The binder covers a broad surface of a RimJ/RimL family protein N-acetyltransferase from Cytophagia: a helix bearing acidic and aromatic side chains, neighbouring strands rich in glycine, and the loops around them.

Target sequence: MLETTRLELVPLTHEQMVLYKNNPQGLAEDLGIKYEPRQNDPSVAQDLEEAIGFWIMNTDVYRSSFKWYTNWEIIVKDKNVAIGGIGFTGPPNEEGKSMVGYGLDIRYHGQGYATEALQAMVAWGFSHESLKAITADTPLMNIPSHRVLEKNNFEEVNRDESLIHWQLIK

Starting design, a 77-residue minibinder with three helices: SFAANLTEKERREIIRELRELLFRMFFFFFDGGFLGNDDDGDALRESLFKEKKKLYSLIEELAKTDPEAKRLWNMLQ

Structure prediction before any mutation:
Amino acid sequence: MLETTRLELVPLTHEQMVLYKNNPQGLAEDLGIKYEPRQNDPSVAQDLEEAIGFWIMNTDVYRSSFKWYTNWEIIVKDKNVAIGGIGFTGPPNEEGKSMVGYGLDIRYHGQGYATEALQAMVAWGFSHESLKAITADTPLMNIPSHRVLEKNNFEEVNRDESLIHWQLIK
Amino acid sequence: SFAANLTEKERREIIRELRELLFRMFFFFFDGGFLGNDDDGDALRESLFKEKKKLYSLIEELAKTDPEAKRLWNMLQ
């Protein structure tokens, strides 16, 4: 677990990722937080289930290194609620790189929470000697996400028709 | 099948690309409806679904001979 001024970042275990999918209220109880259901877009519900299944599989396969392979819940301490997630794609590759991703419930945008969470994750990631750089991909239209990365000193390295590709070198 | 002719490095790259795609989809779709009713949101969704279709086809083929690809393919079923 990581703590910031306003946040706790909790890496979910395999068992907690199973709860995340199958019993979100039970996960909230297990974490000792308030349950606040998230809105789902039905048009991407299957894609989300497949992505969650990926987390569940990886946290079982890589139990000793699960913190590199899981969703970290972003909890606002004074509200006692999870507002989003953040995580890495895995431990550093042969080049010492790993990709970070994050998302917040829209109700909690515009308050600096994503910037604060990313700062803590960057510090945690770079505390490991094998991590030399962190990458990130953002949709072109997601301007707030660009600002979060820029505030954390990420630099754009290129872009394609859908995404901007970012890097932070240690 | 073309999968039989891939190097170990090429197989690992396909598996890595699938992991990165699923990772991006999780966070891009996190807030339950980040895509508005505009052209940019539709373009992102179309691009992700096109990449998904390609990678699922490749992983299905790799799963015939690669244990890691088989585990991933079975998880996606």

All structures and outcomes here come from computational prediction, not measurement. Every mutation is made in the binder, and each mutant is compared with the parent sequence, the best design up to that point.

## Mutant 1

Q: Binder Arg24 forms a salt bridge with target Asp137, Phe27 lies against target Trp55 and the strands, and Ser47 grazes target Ser162. Following p.Arg24Ile, p.Phe27Asp and p.Ser47Gln, how does predicted binding compare with the parent sequence's?

A: It is predicted to be far worse, with no reliable bound arrangement. Burying a charge at position 27 is a plausible cause, though the mutations cannot be separated.

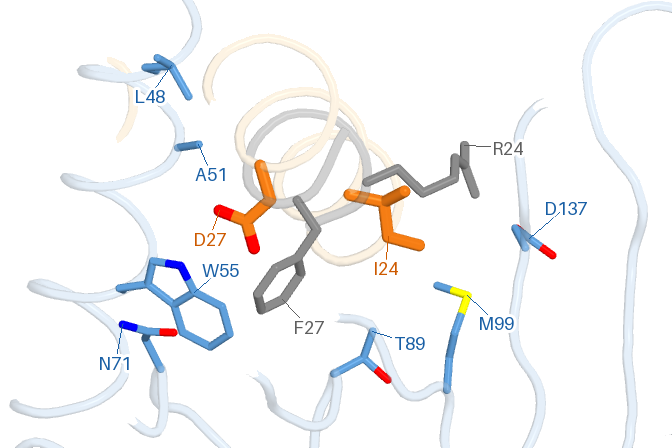
p.Phe27Asp and p.Arg24Ile laid onto the parent's pose near target Trp55 and Asp137, with old side chains gray, new ones orange and target residues blue. Throughout, dashed lines are the polar contacts of just the one model drawn; the text goes by what most predictions agree on, which may be fewer bonds.

## Mutant 2

Q: Binder Met25 rests against target Asp47. Does p.Met25Glu weaken or strengthen the modelled association?

A: It does neither appreciably. The glutamate sits near the like charges of target Asp47 and Glu50; perhaps solvent exposure softens the repulsion. The parent sequence stays.

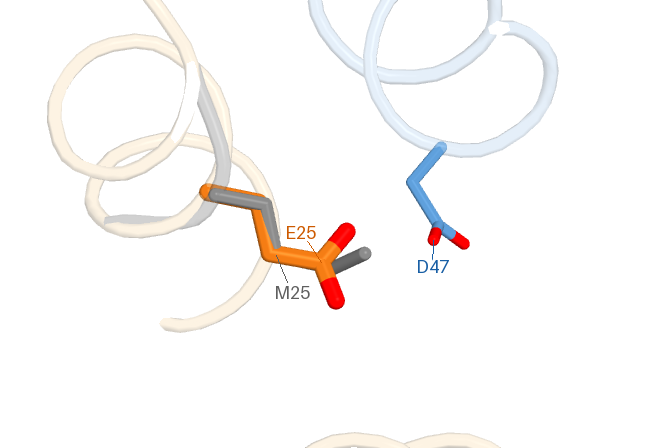
p.Met25Glu beside target Asp47.

## Mutant 3

Q: Binder Phe27 contacts target Trp55, Gly85, Ile86, Gly101 and Tyr102. Is any binding benefit predicted from p.Phe27Leu?

A: None; it is a predicted liability. Leucine retains only target Gly101 and Tyr102. Glycines leave the strand surface open, and a broad ring probably covers it better than a smaller, branched side chain.

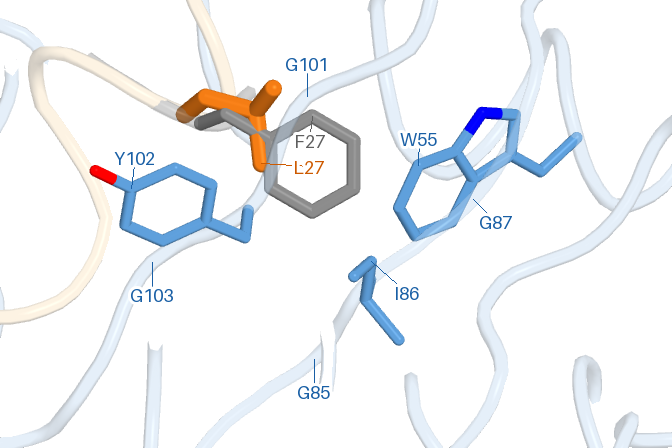
p.Phe27Leu among target Trp55, Ile86, Gly101 and Tyr102.

## Mutant 4

Q: Binder Phe23 nestles between target Trp55 and the strands, Phe28 meets target Asp137, Pro139 and Leu163, and Arg71 touches target Met57. How does the binder fare following p.Phe23Trp, p.Phe28Leu and p.Arg71His?

A: It is predicted to bind far worse. Trp23 hydrogen-bonds to the backbone of target Gly87 but loses target Phe88, Met99 and Val100. Leu28 keeps only target Pro139, while His71 still meets target Met57. Poorer fit at 23, 28 or both may be responsible.

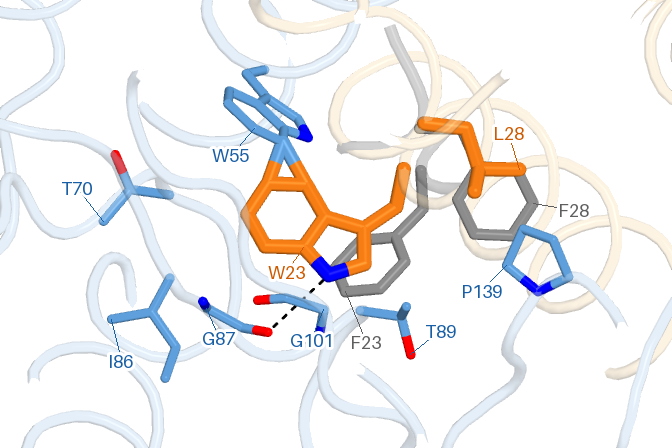
p.Phe23Trp and p.Phe28Leu with target Trp55, Gly87 and Pro139.

## Mutant 5

Q: Binder Gly36 lies in a loop, without lasting target contact. Does p.Gly36Pro weaken or strengthen the predicted association?

A: Neither, and it is not kept. Proline also makes no consistent contact, and the loop apparently tolerates a stiffer backbone.

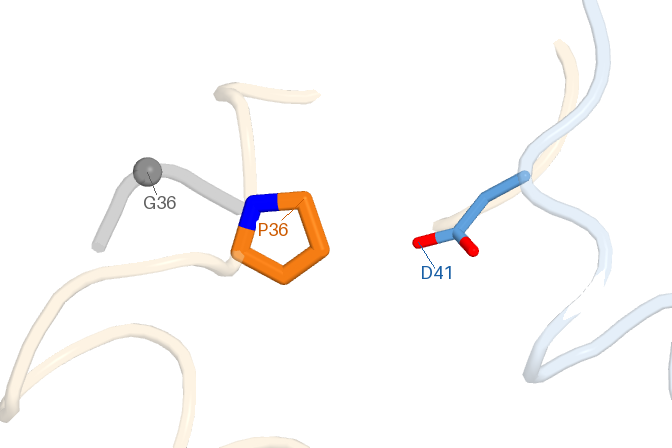
p.Gly36Pro shown with target Asp41.

## Mutant 6

Q: Binder Leu22, in the first helix, leans on target Phe54. Is there any computed binding benefit from p.Leu22Pro?

A: None; it is a large predicted liability, leaving the binder's placement uncertain. Proline lacks the backbone hydrogen that helical bonding needs, so it probably distorts this helix.

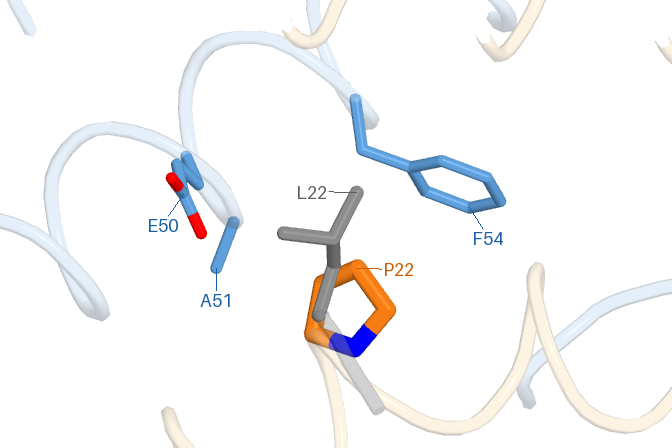
p.Leu22Pro near target Glu50, Ala51 and Phe54.

## Mutant 7

Q: Binder Phe28 and Leu44 both touch target Pro139, while Met75 covers target Gly53, Phe54 and Met57. Following p.Phe28Asp, p.Leu44Met and p.Met75Asp, how does the mutant compare with the parent sequence?

A: Its expected binding is far worse, and no dependable complex emerges. The aspartates put charges against largely nonpolar patches, which is probably costly, but no single mutation can be blamed.

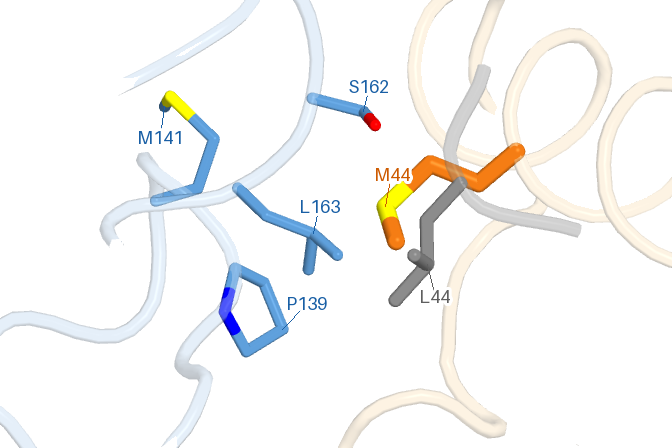
p.Leu44Met near target Pro139, Met141 and Leu163.

## Mutant 8

Q: Binder Phe28 sits by target Pro139, Phe30 touches target Arg38, Gly84, Gly103 and Leu104, and Lys52 pairs with target Asp47 and Glu50. Do p.Phe28Ile, p.Phe30Trp and p.Lys52Arg weaken or strengthen the association?

A: They greatly weaken it in the prediction, which is too uncertain to show new contacts. Each mutation preserves hydrophobicity or charge, suggesting that shape matters somewhere among these positions.

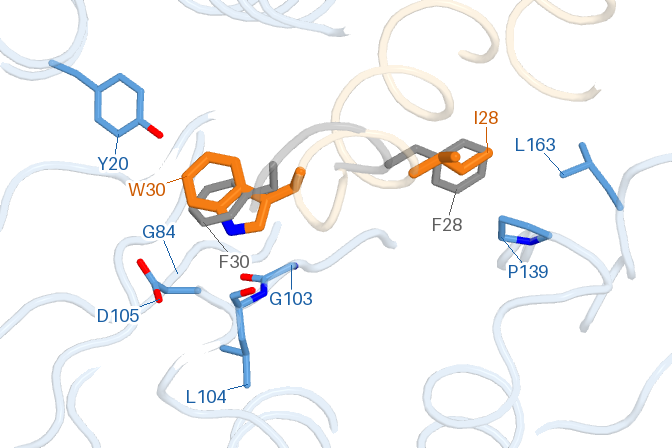
p.Phe30Trp and p.Phe28Ile with target Gly84, Leu104 and Pro139.

## Mutant 9

Q: Binder Asp40 contacts target Met141, Ser47 brushes target Ser162, and Arg71 rests on target Met57. Is there any binding benefit from p.Asp40Glu, p.Ser47Arg and p.Arg71Leu?

A: Yes, a predicted benefit, and all three enter the parent sequence. Arg47 forms a salt bridge with target Asp160, hydrogen-bonds to target Ser162 and lies along target Leu163. Glu40 and Leu71 make only glancing contacts. Arginine's reach and charge offer the likeliest explanation, although it is not tested alone.

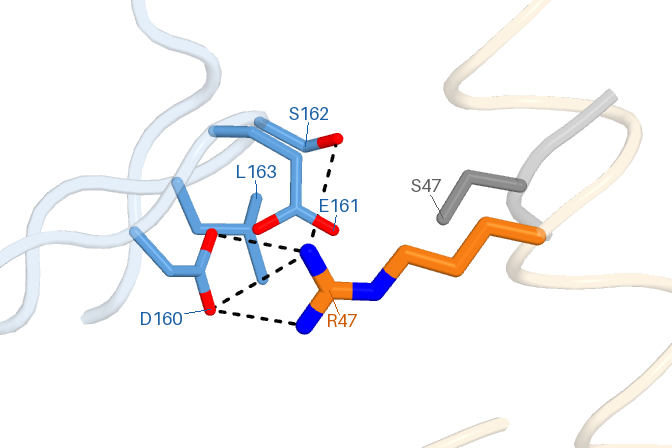
p.Ser47Arg beside target Asp160, Ser162 and Leu163.

## Mutant 10

Q: Binder Phe23 touches target Trp55, Gly87 through Thr89, and Met99 through Gly101. Following p.Phe23Met, how does binding compare with the parent sequence's?

A: It is predicted to be better, and Met23 is carried forward. Its only steady partner in this model is target Thr89, so the contacts do not explain the gain. A flexible side chain may fit with less strain than a ring.

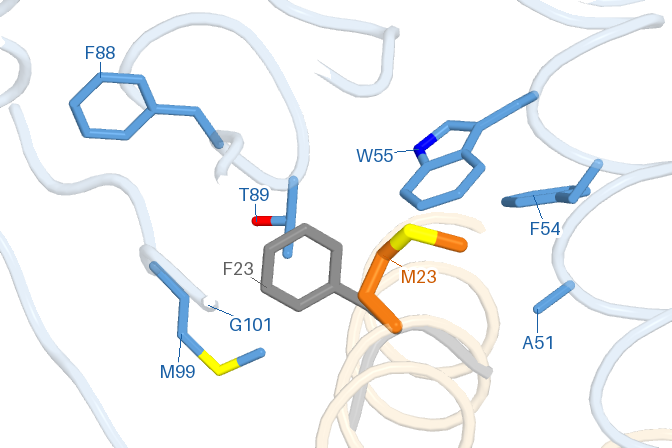
p.Phe23Met among target Trp55, Thr89 and Met99.

## Mutant 11

Q: Binder Phe30 reaches from a loop to target Arg38, Gly84, Gly103 and Leu104. Does p.Phe30Gly weaken or strengthen the computed association?

A: It does neither, and Phe30 stays. Glycine merely skims target Asn40 and Leu48. The ring apparently adds little despite its contacts, or small adjustments elsewhere compensate.

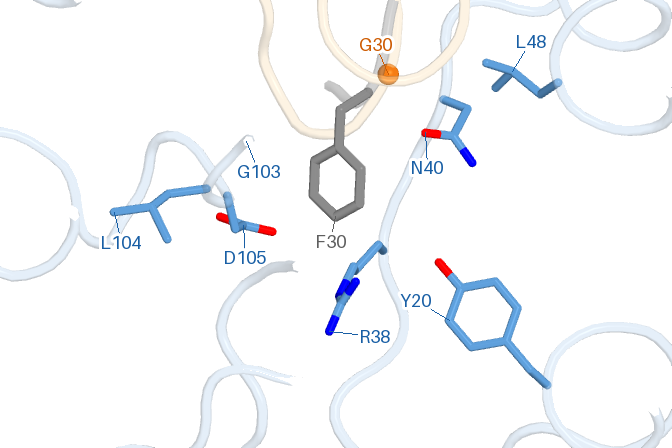
p.Phe30Gly near target Arg38, Asn40, Leu48 and Leu104.

## Mutant 12

Q: Binder Asp31 hydrogen-bonds to the backbone of target Ile106, Tyr56 hydrogen-bonds to target Glu50, and Leu58 has no regular target partner. Is any binding benefit expected from p.Asp31Ser, p.Tyr56Phe and p.Leu58Gln?

A: No benefit and no harm are predicted, so the parent sequence stands. Ser31 meets target Asp105, and Phe56 remains against target Glu50 without a hydroxyl. The original hydrogen bonds appear dispensable, unless opposing effects cancel.

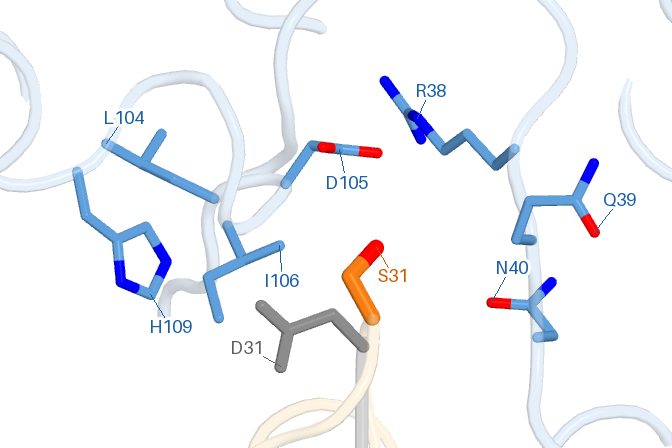
p.Asp31Ser near target Asp105 and Ile106.

## Mutant 13

Q: Binder Phe26 sits among target Leu48, Ala51, Ile52 and Trp55. How does the binder compare with its parent following p.Phe26Gln?

A: It is predicted to bind far worse and cannot be placed reliably. A polar amide is probably a poor substitute for a ring on this hydrophobic face of the target helix.

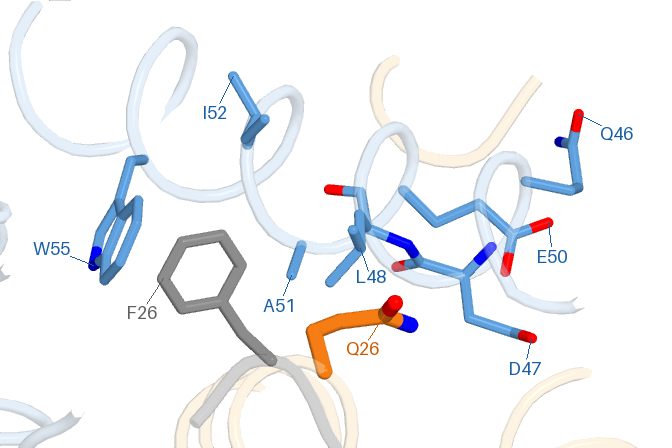
p.Phe26Gln laid onto the parent's pose by target Leu48, Ala51, Ile52 and Trp55.

## Mutant 14

Q: Binder Arg16 and Arg19 hydrogen-bond to the target backbone at Pro91 and Thr89, respectively, and Phe27 spans target Trp55 and the strands. Do p.Arg16Glu, p.Arg19Phe and p.Phe27Val weaken or strengthen the association?

A: They sharply weaken the modelled association. Glu16 loses steady contact, Phe19 touches target Phe54, Trp55 and Thr89 without the hydrogen bond, and Val27 keeps only target Gly101 and Tyr102. That last loss echoes p.Phe27Leu, though removing the arginines may also contribute.

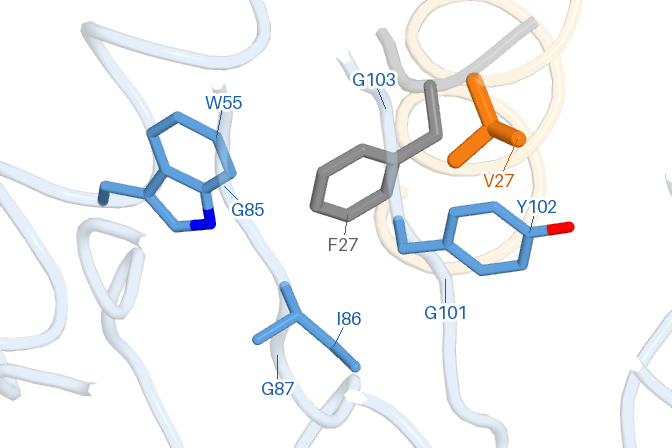
p.Phe27Val among target Trp55, Gly101 and Tyr102.

## Mutant 15

Q: Binder Met23 touches target Thr89, Arg24 meets target Met99 and Asp137, and Asp31 contacts target Ile106. Is there any binding benefit from p.Met23Tyr, p.Arg24Lys and p.Asp31Ser?

A: None; together they are a large predicted liability. The binder shifts, with Tyr23 hydrogen-bonding to target Asn58 and the backbone of target Tyr69. Ser31 moves to target Pro139 and Asn142, while Lys24 preserves the salt bridge to target Asp137. Tyrosine's bulk may drive the displacement, but its effect is not isolated.

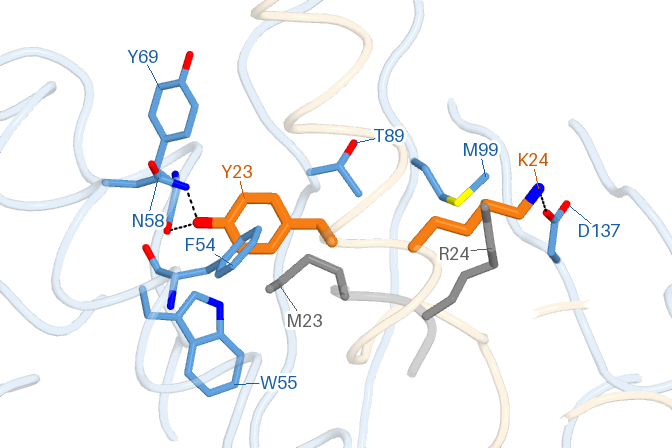
p.Met23Tyr and p.Arg24Lys with target Asn58, Tyr69, Thr89 and Asp137.

## Mutant 16

Q: Binder Ile15 grazes target Phe54, Asp31 bonds to the backbone of target Ile106, and Leu72 lies against target Phe54 and Met57. Following p.Ile15Phe, p.Asp31Ser and p.Leu72Ala, how does binding compare with the parent sequence's?

A: It is predicted to be better, and all three are kept. Phe15 and Ala72 have the same partners as their predecessors, Ser31 meets target Asp105, and binder Arg12 gains a salt bridge with target Glu94. These contacts do not reveal which mutation helps.

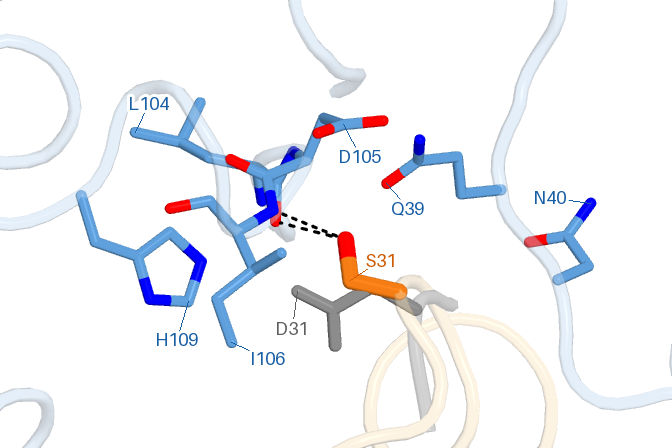
p.Asp31Ser with target Leu104, Asp105 and Ile106.

## What this target wants

The best design combines p.Ile15Phe, p.Phe23Met, p.Asp31Ser, p.Asp40Glu, p.Ser47Arg, p.Arg71Leu and p.Leu72Ala. It is predicted to bind far better than the starting design, with a confidently modelled interface.

Final sequence: SFAANLTEKERREIFRELRELLMRMFFFFFSGGFLGNDDEGDALRERLFKEKKKLYSLIEELAKTDPEAKLAWNMLQ

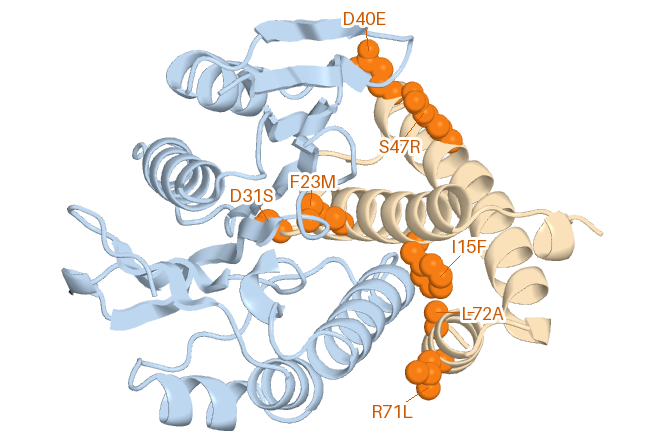
The final complex, with the target pale blue, the binder pale orange and side chains that differ from the start as orange spheres.

The predictions favor an intact first helix presenting hydrophobic side chains: Leu22 against target Phe54, Phe26 against the target helix, and Phe27 across the glycine-rich strands. Position 23 does better with methionine than phenylalanine, and in the final model Met23 reaches both neighbouring target strands. Phe28, beside target Pro139, seems worth keeping, although it is only ever replaced alongside other mutations.

Around this core, the favored design sets positive charges opposite target acids: Arg24 at Asp137, Arg47 at Asp160, and Lys52 at Asp47 and Glu50. None of these pairs is tested alone. Binder positions 25, 30 and 36 tolerate the substitutions tried singly.

The predictions disfavor proline at 22, a polar side chain at 26 and a smaller one at 27. Less certainly, because the evidence comes from combined mutations, they also disfavor larger rings at 23 and aspartate in place of the hydrophobic side chains at 27, 28 or 75.